# Designing a nanobody against a Burkholderiales transposase

Target sequence: MRRLAARVARVIRIDEVWLAVDPLDMRAGFDTALARVITVFGAAHPHHAYLFANRRANRLKVLVHDGIGIWLAARRLNEGQFVWPHAGSEPKQHALTQEQLAGLVVGLPWQRIGPNGVIRVV

Starting nanobody: EVQLVESGGGLVQPGGSLRLSCAASGYTVSTYYSGWYRQAPGKGREFVAAIDSNGSTDYADSVKGRFTISRDNSKNTVYLQMNSLRAEDTAVYYCAALLRRYPFRIYWGQGTQVTVSS

The site on the transposase centers on a helical surface bearing Asp31, Thr32, Leu34, Ala35, Ile38 and Thr39. Around it lie strand residues His65 and Ile70 and loop residues including Asp25, Arg27, Ala28 and Arg55. Numbering runs sequentially along each chain, without an antibody scheme.

All structures and outcomes here are computed predictions, untested in the laboratory. Each candidate carries replacements in the nanobody and is compared with the working design, the best so far, which is initially the starting sequence.

## Candidate 1

Problem: What follows from changing leucine 98 to phenylalanine and isoleucine 106 to valine?

Solution: Predicted affinity falls sharply. In CDR3, Leu98 lies against the target's Asp31, Leu34 and Ala35, and Ile106 against Ala35 and Ile38. The candidate has no reliable placement, so neither replacement can be singled out.

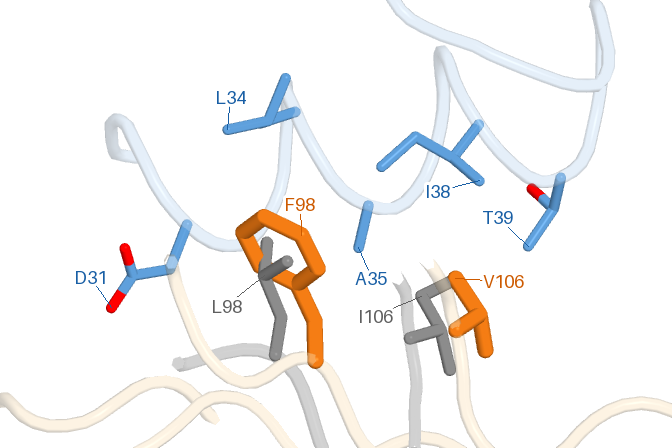
Leucine 98 to phenylalanine and isoleucine 106 to valine near Leu34, Ala35 and Ile38, with old side chains gray, new ones orange and target residues blue. In every panel, a dashed line is a polar contact in that particular model; the description keeps to bonds found in a majority of the models.

## Candidate 2

Problem: How do arginine 100 to asparagine and phenylalanine 104 to isoleucine fare?

Solution: The pair is predicted to be highly damaging. Arg100 forms a salt bridge with the target's Asp31, while Phe104 rests on Leu34, His65 and Ile70. Losing the charge, the ring or both may explain why no convincing complex emerges.

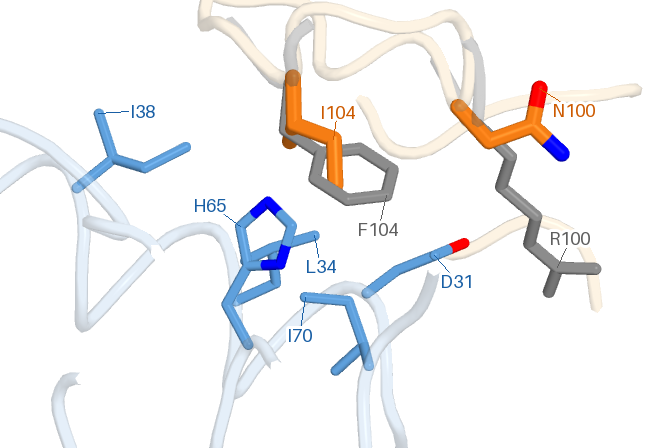
Arginine 100 to asparagine and phenylalanine 104 to isoleucine near the target's Asp31, Leu34 and His65.

## Candidate 3

Problem: What does tyrosine 33 to leucine do in CDR1?

Solution: It is expected to hurt badly. Tyr33 covers the target's Asp31, Thr32 and Ala35, and with leucine the binding mode becomes uncertain. A broad ring with a polar tip probably suits this partly polar surface better.

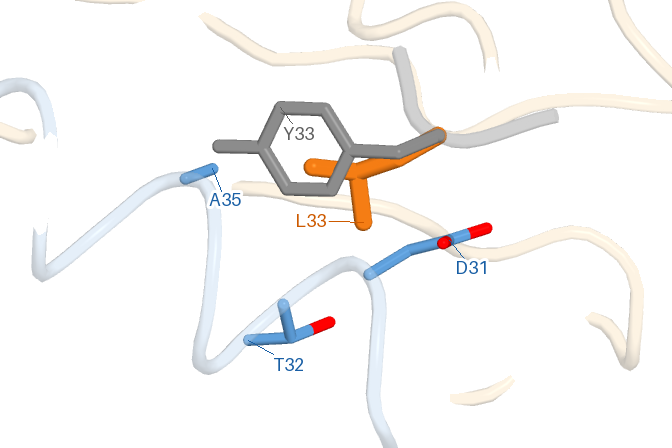
Tyrosine 33 to leucine beside the target's Asp31, Thr32 and Ala35.

## Candidate 4

Problem: And tyrosine 33 to isoleucine?

Solution: This is predicted to be strongly deleterious, again without a dependable pose. Two aliphatic shapes give the same result, suggesting that hydrophobicity alone cannot replace tyrosine on the helix.

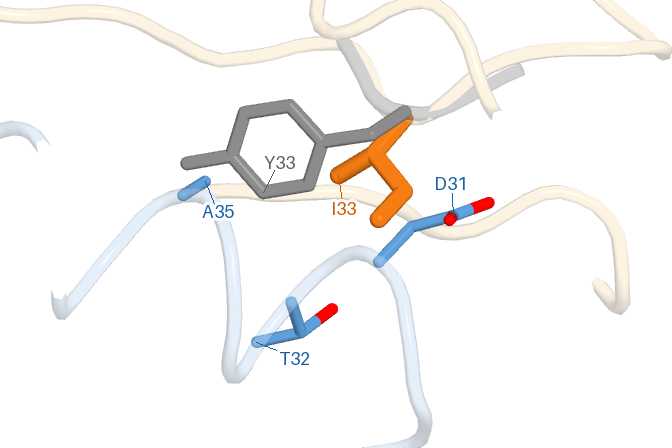
Tyrosine 33 to isoleucine, overlaid on the working design's pose, near the target's Asp31, Thr32 and Ala35.

## Candidate 5

Problem: What is the effect of tyrosine 102 to leucine in CDR3?

Solution: Predicted affinity rises, and this becomes the working design. Tyr102 leans on the target's His65, whereas Leu102 only grazes His65 and Gly67. Lighter contact does not explain the gain, though a smaller residue might let the loop settle more easily.

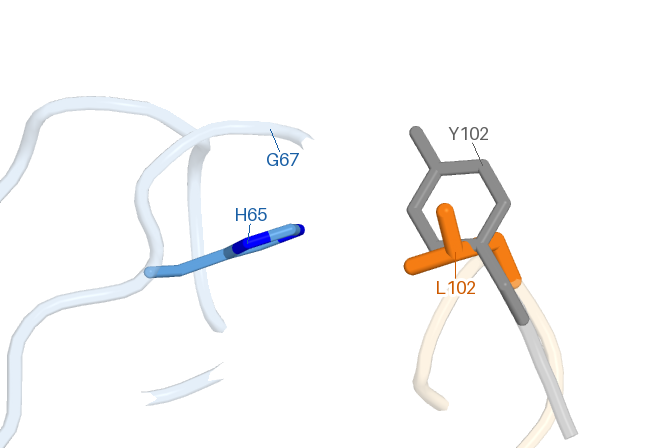
Tyrosine 102 to leucine near the target's His65 and Gly67.

## Candidate 6

Problem: What happens with tyrosine 33 to leucine plus leucine 98 to alanine?

Solution: Predicted affinity drops steeply. Both original residues cover the target's Asp31 and Ala35, and with both smaller the nanobody finds no clear position. Leu33 is already costly alone, so the effect of Ala98 remains unknown.

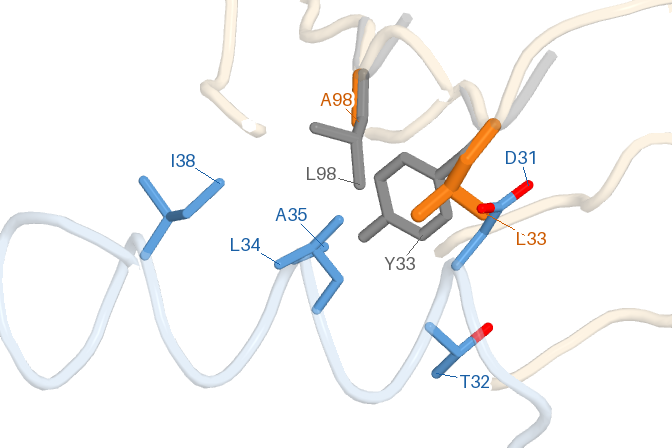
Tyrosine 33 to leucine and leucine 98 to alanine, overlaid on the working design's pose, near the target's Asp31, Leu34 and Ala35.

## Candidate 7

Problem: How does aspartate 52 to tyrosine combine with arginine 100 to valine?

Solution: Together they are expected to hurt greatly, leaving no trustworthy pose. Asp52, in CDR2, only brushes the target's Thr32, and valine cannot reproduce the salt bridge from Arg100 to Asp31. Either replacement could be responsible.

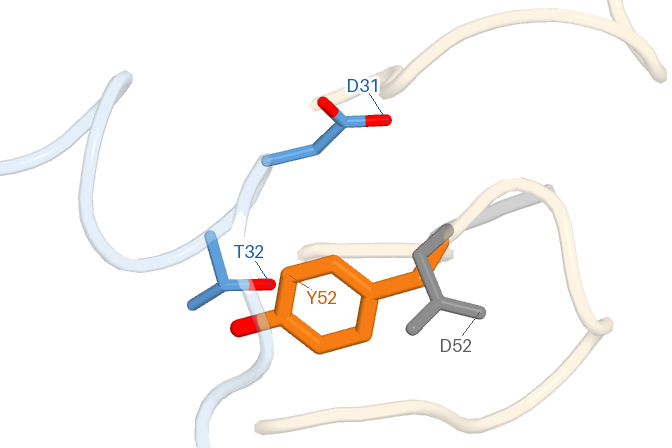
Aspartate 52 to tyrosine, overlaid on the working design's pose, near the target's Asp31 and Thr32.

## Candidate 8

Problem: What comes of phenylalanine 104 to methionine?

Solution: It is predicted to be very damaging. Met104 keeps the contact with the target's Leu34 but loses His65 and Ile70. A rigid ring apparently spans the helix and strand residues better than a flexible chain.

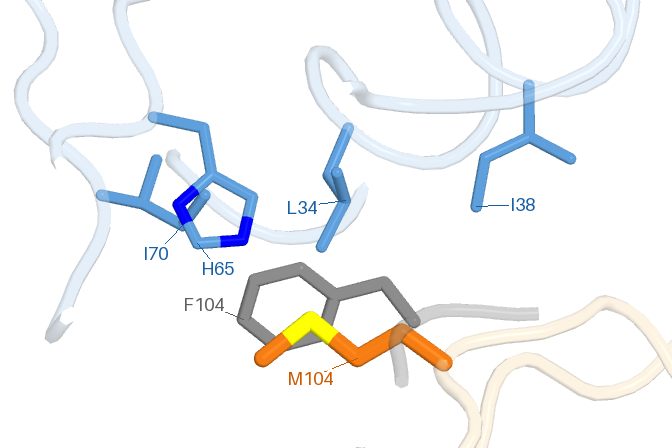
Phenylalanine 104 to methionine among the target's Leu34, His65 and Ile70.

## Candidate 9

Problem: What about aspartate 58 to tyrosine with isoleucine 106 to leucine?

Solution: The pair is predicted to be beneficial, and both replacements enter the working design. Asp58, in CDR2, sits near the target's like-charged Asp25. Tyr58 instead lies against Asp25, Arg27, Ala28 and Thr32 and hydrogen-bonds to the Arg27 backbone. The backbone of the nanobody's Thr57 also gains a hydrogen bond to Arg27.

Leu106 keeps Ile38 but gives up Ala35, and the nanobody's Trp108 loses contact with Thr39. Trading repulsion for packing at 58 plausibly drives the gain, although neither replacement is tested alone.

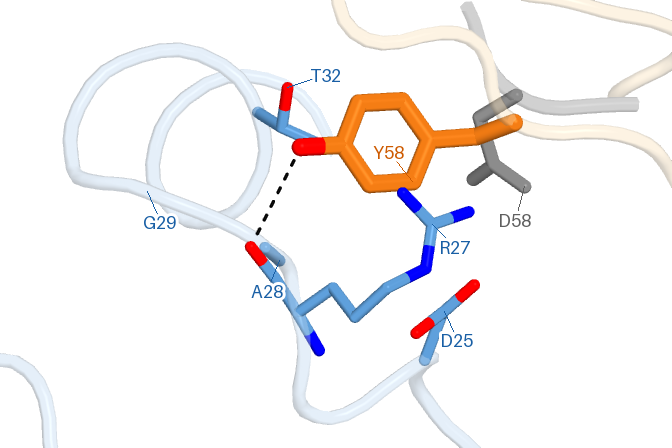
Aspartate 58 to tyrosine near the target's Asp25, Arg27, Ala28 and Thr32.

## Candidate 10

Problem: What results from tyrosine 33 to glycine and phenylalanine 104 to tyrosine?

Solution: Predicted affinity falls a long way. Gly33 loses the target's Thr32 and Ala35 and scarcely reaches Asp31, while Tyr104 retains Leu34, His65 and Ile70. Position 33 is the likelier cause, though the added hydroxyl at 104 may also cost something.

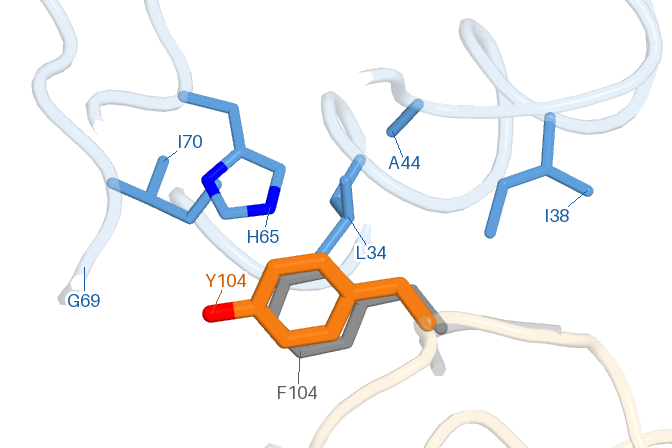
Phenylalanine 104 to tyrosine among the target's Leu34, His65 and Ile70.

## Candidate 11

Problem: How do serine 56 to threonine and tyrosine 58 to phenylalanine perform?

Solution: They are expected to help, and the working design takes both. Ser56 has no consistent target contact, while Thr56 lightly touches Arg27. Phe58 packs against the same four target residues as tyrosine, without the hydrogen bond to Arg27. That bond seems dispensable, but the source of the gain is unclear.

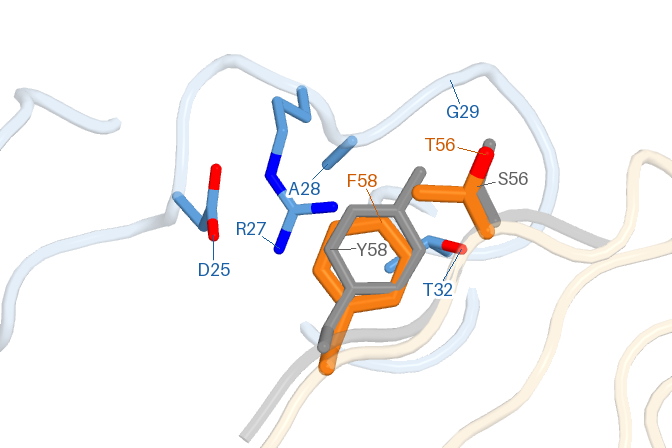
Serine 56 to threonine and tyrosine 58 to phenylalanine near the target's Asp25, Arg27 and Ala28.

## Candidate 12

Problem: What do phenylalanine 58 to tryptophan and phenylalanine 104 to valine bring?

Solution: They are predicted to be severely deleterious. Trp58 keeps the packing and adds a hydrogen bond to the target's Thr32, but the bond from the nanobody's Thr57 to Arg27 disappears. Val104 holds Leu34 and His65 yet misses Ile70. The loss could arise at either position.

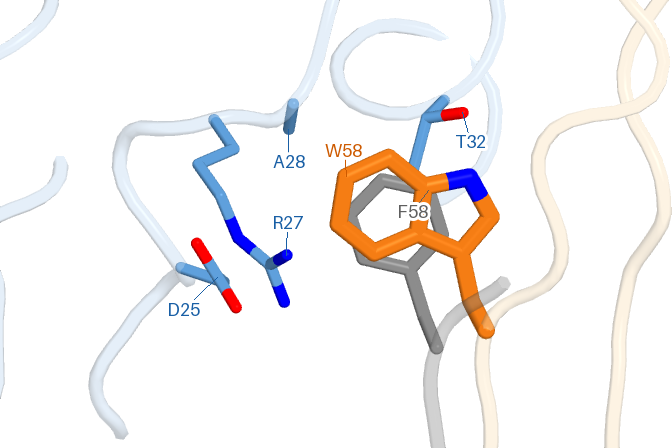
Phenylalanine 58 to tryptophan near the target's Asp25, Arg27, Ala28 and Thr32.

## Candidate 13

Problem: Where do tyrosine 33 to valine and phenylalanine 58 to tyrosine lead?

Solution: Predicted affinity falls markedly. Val33 touches the target's Asp31 but loses Thr32 and Ala35. Tyr58 preserves the packing of Phe58, and the nanobody's Tyr37 gains a hydrogen bond to Thr39. Since an earlier working design carries Tyr58, suspicion rests mainly on Val33.

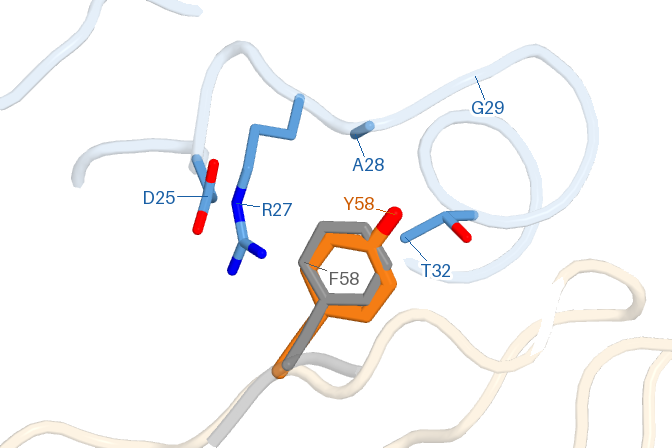
Phenylalanine 58 to tyrosine near the target's Asp25, Arg27, Ala28 and Thr32.

## Candidate 14

Problem: What happens with phenylalanine 58 to proline and arginine 100 to tyrosine?

Solution: The combination is expected to hurt considerably. Pro58 leaves the target's loop, making only faint contact with Thr32, and the bond from the nanobody's Thr57 to Arg27 goes too. Tyr100 still packs against Asp31, with a hydrogen bond replacing the salt bridge. Both changes may contribute.

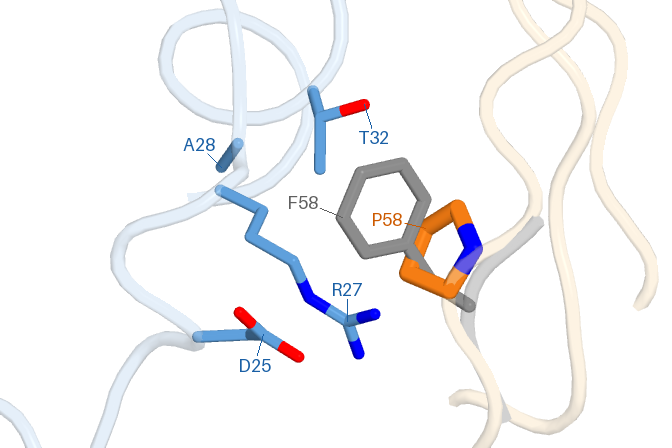
Phenylalanine 58 to proline near the target's Asp25, Arg27, Ala28 and Thr32.

## Candidate 15

Problem: How do aspartate 52 to arginine and leucine 106 to isoleucine fare?

Solution: They are predicted to be highly damaging, and no reliable complex forms. Ile106 fits against the target's Ile38 in earlier designs, so the long, positive Arg52 near Thr32 is the more probable culprit.

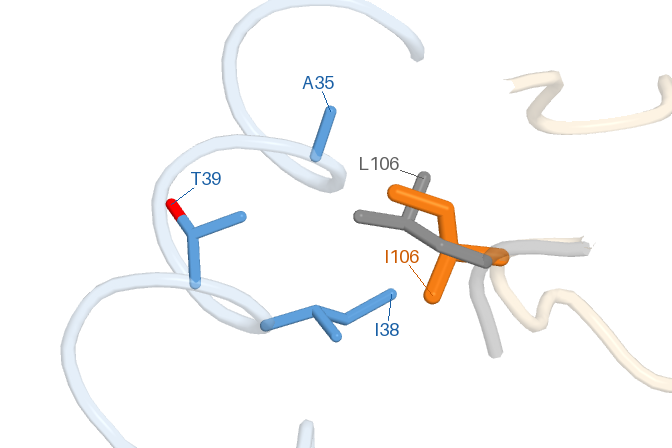
Leucine 106 to isoleucine, overlaid on the working design's pose, near the target's Ala35, Ile38 and Thr39.

## Candidate 16

Problem: What follows from arginine 100 to tyrosine with phenylalanine 104 to glycine?

Solution: Predicted affinity plunges. Tyr100 makes no lasting target contact, and Gly104 merely skims Leu34 and Ile38. CDR3 appears to rearrange: Arg101 takes over the salt bridge to the target's Asp31, Leu102 meets His65 and Ile70, and Leu98 loses Ala35. These substitute contacts apparently do not compensate.

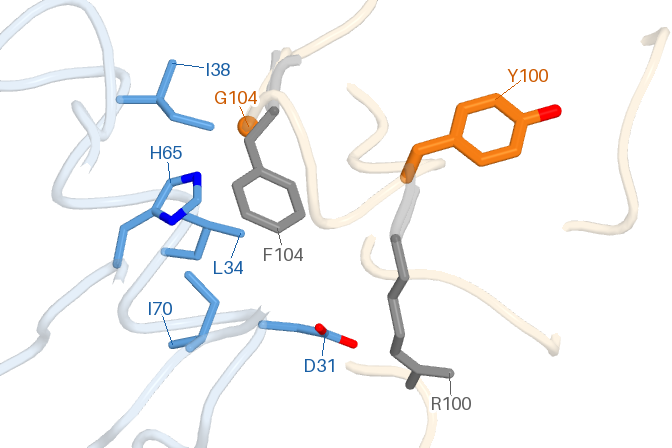
Arginine 100 to tyrosine and phenylalanine 104 to glycine near the target's Asp31, Leu34, His65 and Ile70.

## Candidate 17

Problem: What does aspartate 52 to leucine do alone?

Solution: It is predicted to be strongly deleterious, with no well-defined pose. The slight contact between Asp52 and the target's Thr32 does not explain this. As candidates with tyrosine or arginine here also fare badly, aspartate may support the CDR2 shape or suit a cramped, polar spot.

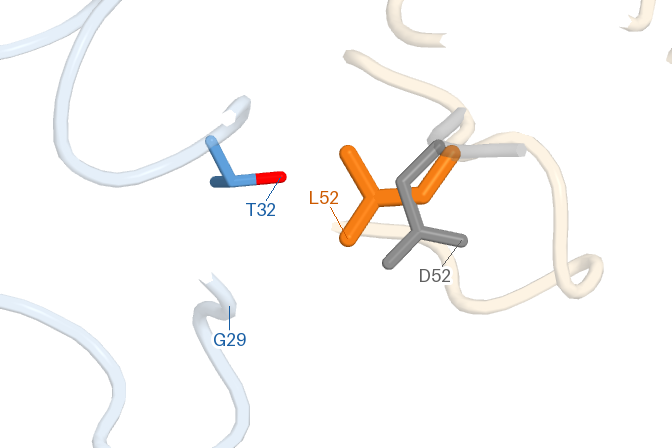
Aspartate 52 to leucine, overlaid on the working design's pose, near the target's Gly29 and Thr32.

## The final design

The best design overall is candidate 11: EVQLVESGGGLVQPGGSLRLSCAASGYTVSTYYSGWYRQAPGKGREFVAAIDSNGTTFYADSVKGRFTISRDNSKNTVYLQMNSLRAEDTAVYYCAALLRRLPFRLYWGQGTQVTVSS

It differs from the start by Thr56, Phe58, Leu102 and Leu106. Its predicted affinity is much higher, and its interface is modelled with confidence.

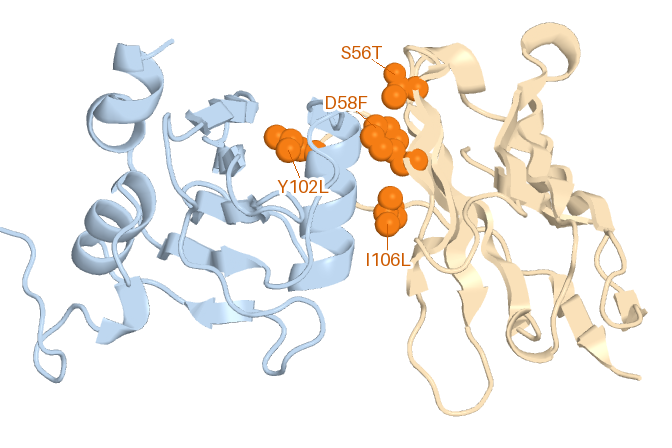
The final complex, with the target pale blue, the nanobody pale orange and side chains that differ from the start as orange spheres.

## What this target wants

The predictions favor three aromatic side chains on the nanobody. Tyr33 covers the target's helix, Phe104 links Leu34 to His65 and Ile70, and Phe58 lies on the Asp25 to Ala28 loop, supported by a backbone hydrogen bond from Thr57 to Arg27.

The favored design also has Leu98 and Leu106 against the helix and a positive Arg100 opposite the target's Asp31, though these positions are never varied alone. Its framework adds Tyr37 against Thr39 and Asp61 paired with Arg55. At 102, leucine is preferred to tyrosine.

The predictions argue against smaller, nonaromatic residues at 33 or 104, against replacing Asp52 with a bulkier residue despite its slight contact, and, less directly, against a negative charge at 58 beside the target's Asp25.